Q: A tyrosine on one strand of the target, an LppP/LprE family lipoprotein from Actinomycetes, meets several parts of this 71-residue minibinder at once.

Target: MPTYNDWAWSTAYADTSTYDSCASLSWIVLPIDGGTASSPYQIMLFHHGEYIGVTSDQMIGFFPEVERLDDETIQVTYKWPRDGESTAGASGRSVSVFTWDAITRAVVHSGEWPPTIDE

Starting binder: QFFFYNEAFEKSLRKLAEGNADDPEIREAVQEVLRALRRAEEGGYDSPEARAAINRAIQRLLEVLRRKQRQ

How do they fit together?

A: That tyrosine, the target's Y51, touches the binder's F3, F9, N55 and I58. The binder's N-terminal loop pairs with the target's strand at I52 and V54, while helices 1 and 3 cover the neighbouring surface. All structures and outcomes here are computed, and no affinity is measured.

Q: Do A8G and S12M, in helix 1, hurt or help binding?

A: They are predicted to hurt badly. G8 gives up alanine's contact with the target's D57. M12 spreads onto the target's L30, P31 and Y41 but loses serine's hydrogen bond to Q42. Glycine may loosen the helix, or methionine may crowd the site.

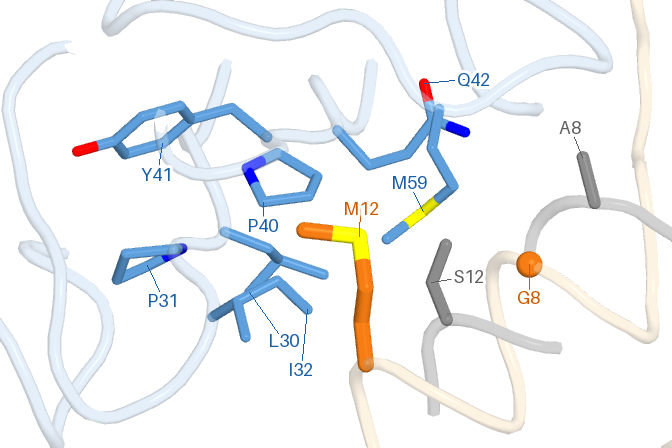
S12M and A8G near the target's L30, I32, Q42 and M59, with old side chains gray, new ones orange and target residues blue. The close-ups each come from a single predicted structure, whose polar contacts are dashed; the text follows the consensus of the predictions, so the two can differ.

Q: Is S12A alone beneficial, detrimental or neutral?

A: Beneficial, by prediction, and it becomes the running best. Serine touches the target's I32 and M59 and bonds to Q42; alanine keeps only I32. The bond appears dispensable, and a small, helix-favoring methyl may suit this largely nonpolar spot.

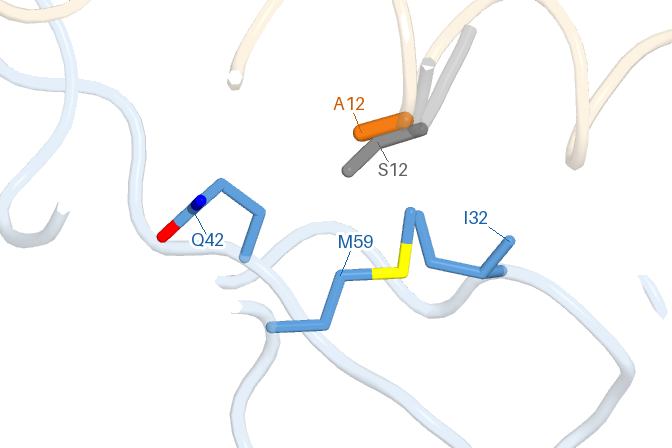
S12A beside the target's I32, Q42 and M59.

Q: Would L16M with R70Q make the binder better?

A: Probably, yes; the predicted gain carries both into the running best. In helix 1, L16 rests against the target's I32, whereas flexible M16 reaches L30. Position 70 has no lasting contact either way, so methionine is the likelier cause, though it is not isolated.

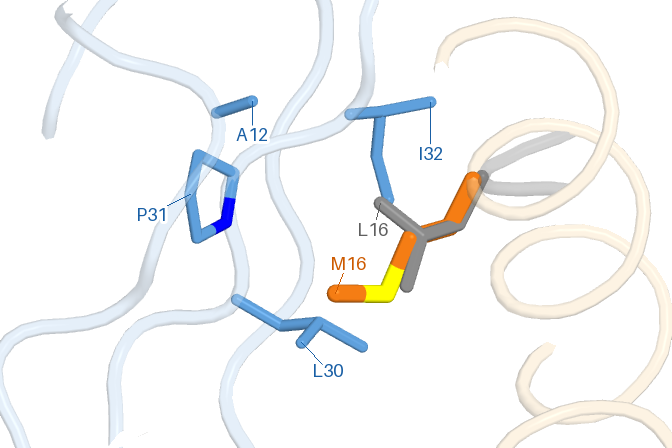
L16M near the target's L30, P31 and I32.

Q: Do Y5R and Q69E help or hurt?

A: They hurt predicted binding severely. The binder's Y5 lies along the target's V54 to D57, and R5 here holds none of that stretch. In helix 3, E69 still bonds to the target's T16 but brings a negative charge beside D15, which plausibly repels it.

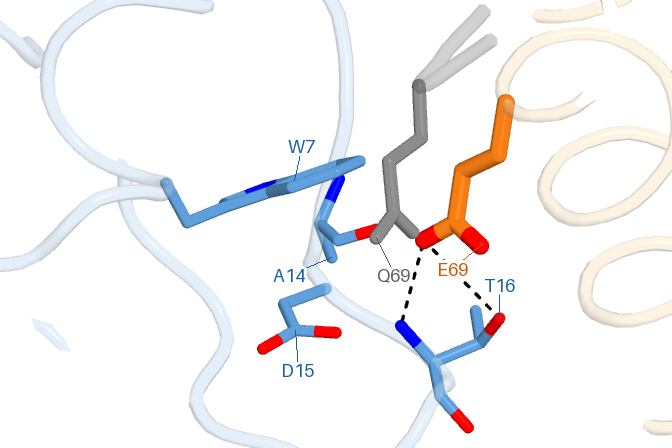
Q69E near the target's A14, D15 and T16.

Q: Which label fits F4M, A8F and L62I?

A: Strongly detrimental, in the prediction. F4's backbone bonds to the target's I52 and V54 give way to one from M4 to Y51, and the binder slides. Bulky F8 extends from the target's D57 to Q42, Q58 and M59, while I62 keeps leucine's partners. No single edit can be blamed.

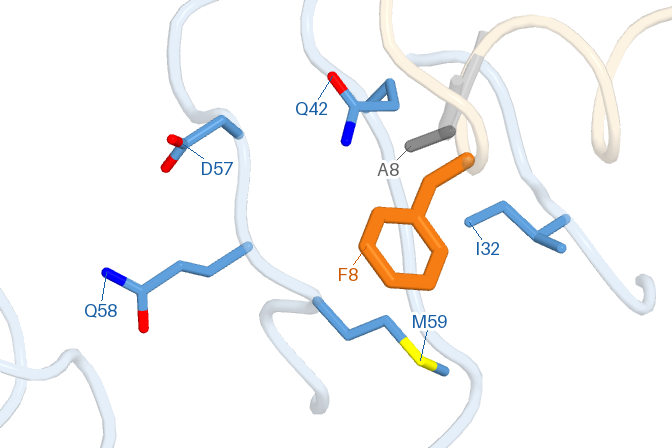
A8F near the target's Q42, D57 and M59, with the old binder laid onto the new pose.

Q: Would L62W improve the binder?

A: Probably not; it looks far worse. The binder's L62, in helix 3, nestles among the target's Y19, I28 and F46. Tryptophan loses F46, reaches T16 and displaces the binder, suggesting that its ring is too large.

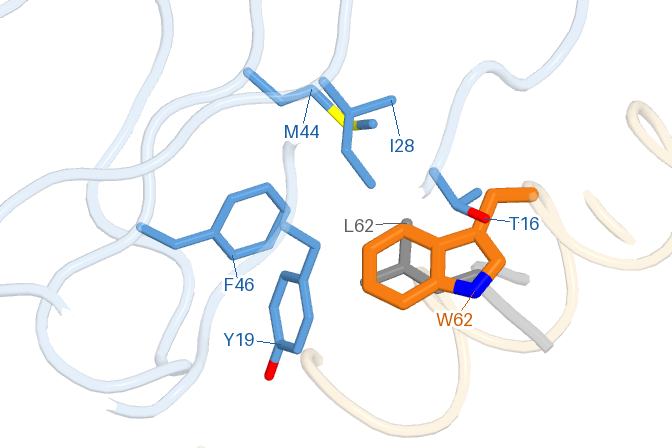
L62W among the target's T16, Y19, I28 and F46.

Q: What do F4L, Y5F and A12L do to binding?

A: They are expected to hurt. The strand pairing slips, with L4 bonding to the target's Y51, and F5 leaves the V54 to D57 stretch. L12 trades the target's M59 for L30, I32, Y41 and Q42, and its bulk may push the binder aside.

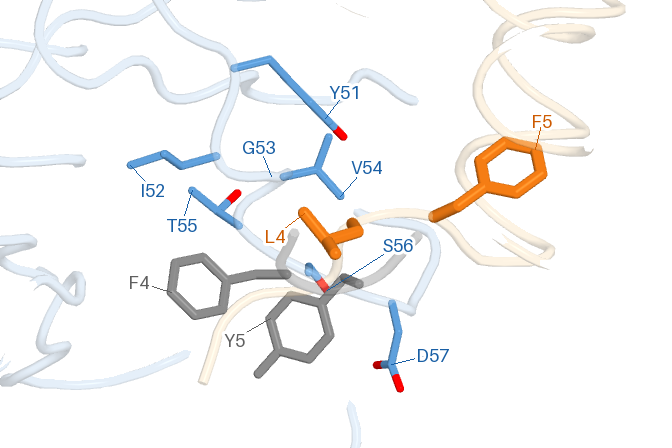
F4L and Y5F along the target's Y51 to D57.

Q: How would you label F4L, Y5H and F9M?

A: Neutral, as modelled, so the running best stays. L4 keeps both backbone bonds this time, though not F4's side contacts. H5 retains the target's V54, S56 and D57, and M9, like F9, covers M44, Y51 and V54. These positions seem to tolerate substitution while the pairing holds.

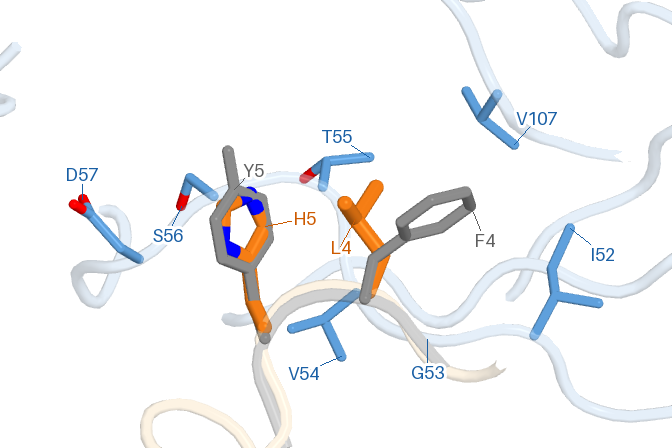
F4L and Y5H near the target's I52, V54, D57 and V107.

Q: Would Q59T be an improvement?

A: Probably not; predicted binding is far worse. From helix 3, Q59 hydrogen-bonds to the target's Y19 and the backbone of G49. Threonine, presumably too short, makes neither bond, and the binder shifts, disturbing even the strand pairing.

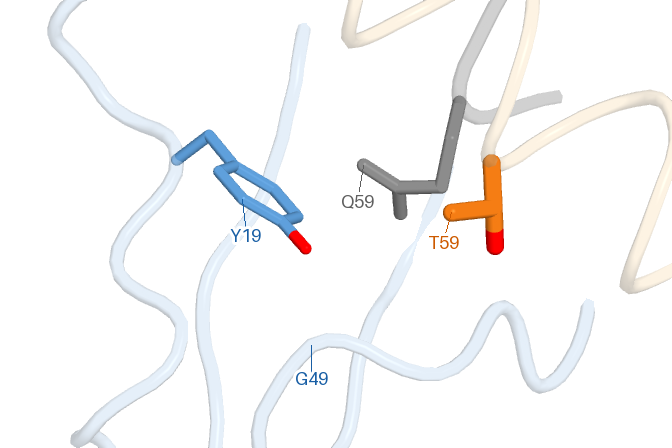
Q59T beside the target's Y19 and G49.

Q: Do M16V and D23W hurt or help?

A: They are predicted to hurt greatly. V16 still touches the target's L30, though valine favors helices less than methionine does. In the loop after helix 1, W23 loses aspartate's hydrogen bond to the target's Y13. The binder's Q69 also lets go of the target's D15.

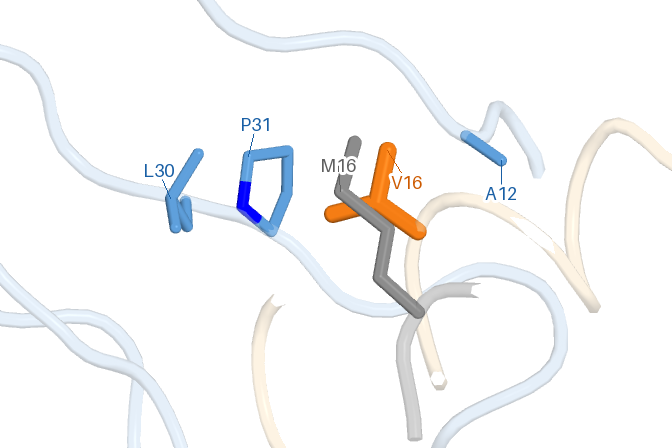
M16V near the target's A12, L30 and P31.

Q: What label goes to the binder edits A12Q and I58L?

A: Detrimental, by a wide predicted margin. Q12 leaves the target's M59 and bonds to the backbone of L30 and P31. In helix 3, L58 keeps the target's Y51 but loses M44 and F46, and the binder moves. Crowding at position 12 would fit the methionine and leucine candidates too, although each includes other edits.

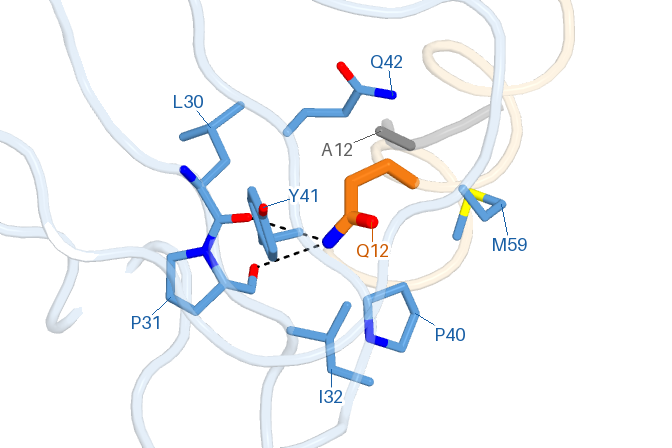
The binder's A12Q near the target's L30, P31, Y41 and Q42.

Q: Would Y5M with R66Q make a better binder?

A: Probably not; it looks much worse. M5 loses tyrosine's hold on the target's V54 to D57, and the binder's F3 and F4 come away from I52. Q66, in helix 3, touches the target's T16 just as arginine does, so suspicion falls on the loop.

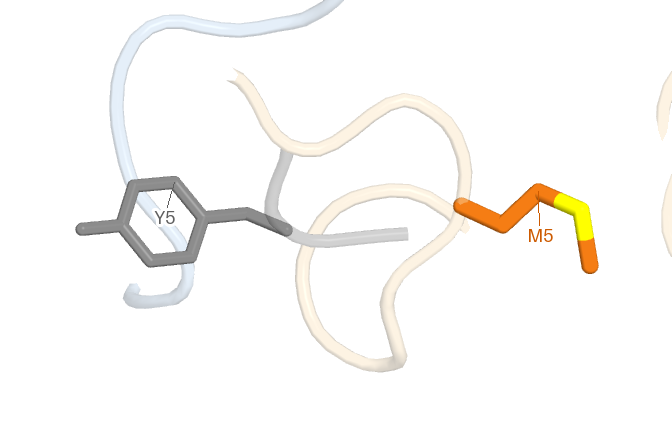
Y5M with the old binder laid onto the new pose and no target residue close enough to draw.

Q: Do M16L and G19A, both in helix 1, help or hurt?

A: They hurt the computed binding heavily. L16 only grazes the target's L30, which methionine holds, while A19 meets the target's D33, which glycine merely skims. The binder's F4 loses both strand bonds, a distant change that these local contacts do not explain.

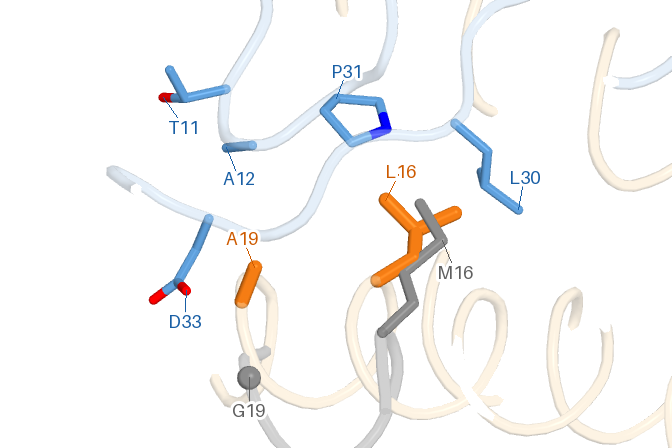
M16L and G19A near the target's L30, P31 and D33.

Q: How do you classify F2W, I54Y and L65G?

A: As severely detrimental in the prediction. All three original residues only brush the target. Afterwards the binder sits differently altogether, with Y54 at the target's T11, W2 near its A12 and G65 near Y51. Helix 3 may be unsettled by the glycine or the added ring, but the contacts leave the cause open.

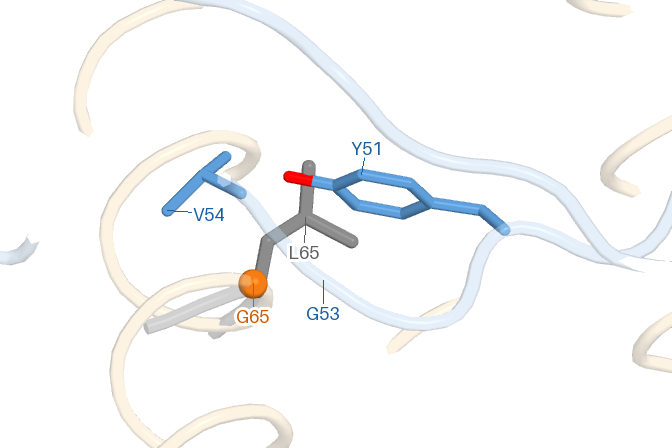
L65G near the target's Y51, G53 and V54, with the old binder laid onto the new pose.

Q: Would Y5R, N20Y and I58V improve the binder?

A: Probably, yes; the prediction improves and all three join the running best. R5 now lies along the target's V54 to D57, bonding to T55's backbone and forming a salt bridge with D57. In helix 1, N20 hardly reaches the target, but Y20 bonds to the backbone of its A12 and contacts Y13, I32 and G34. V58 keeps the target's F46 and Y51 while releasing M44. The credit is shared, and the contrast with Y5R plus Q69E suggests that arginine's value depends on its companions.

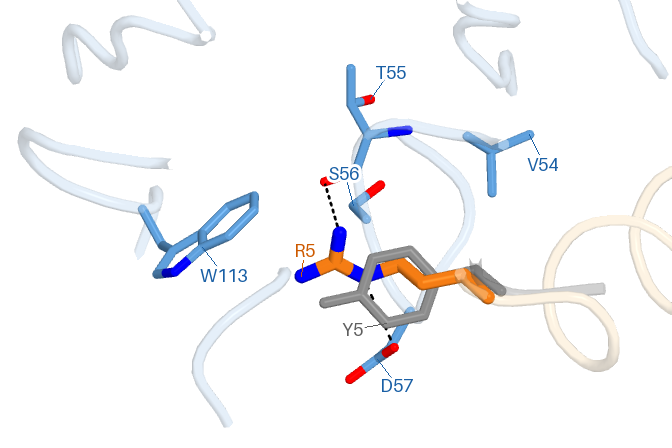
Y5R along the target's V54, T55, S56 and D57.

Q: Do F4I, D23Y and Q71E hurt or help?

A: Neither, by prediction, so the running best stands. I4 keeps the backbone bond to the target's I52 but loses the one to V54, where the binder's R5 gains a bond. Y23 swaps a hydrogen bond with the target's Y13 for packing against it, and position 71 stays clear of the target. These exchanges may cancel.

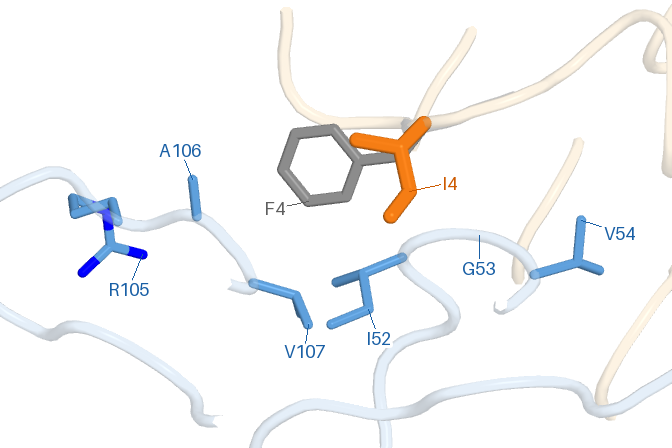
F4I near the target's I52, G53, V54 and V107.

Q: Which design is best overall?

A: The one carrying Y5R, S12A, L16M, N20Y, I58V and R70Q. It is predicted to be far better than the start, with a confidently modelled interface.

Final binder: QFFFRNEAFEKALRKMAEGYADDPEIREAVQEVLRALRRAEEGGYDSPEARAAINRAVQRLLEVLRRKQQQ

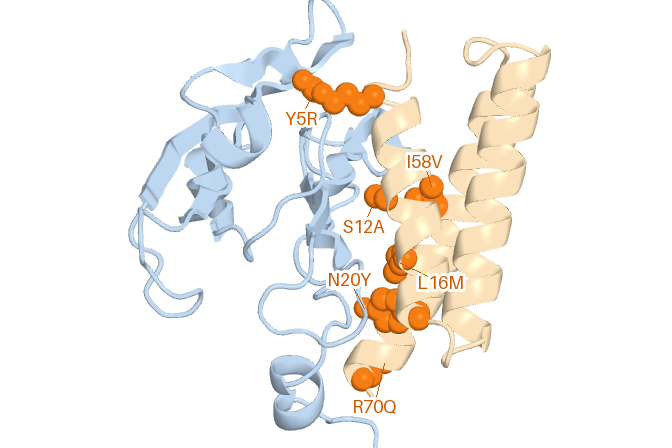
The whole final complex, with the target pale blue, the binder pale orange and side chains that differ from the start as orange spheres.

Q: What does this target want from a binder?

A: The predictions favor backbone pairing between binder position 4 and the target's I52 and V54, with a side chain at 5 that stays along V54 to D57, as tyrosine, histidine and, in one setting, arginine do. In helix 1 they favor hydrophobic cover at 9, alanine at 12, methionine at 16 and, as part of a combination, tyrosine at 20. In helix 3 they favor a branched hydrophobe at 58 that reaches the target's F46 and Y51, glutamine at 59 for its two hydrogen bonds, and leucine at 62.

The clearest things to avoid are shortening 59 to threonine and enlarging 62 to tryptophan. Less certainly, since these come with other edits, the predictions disfavor bulk at 12, glycine in place of helical residues and a negative charge facing the target's D15.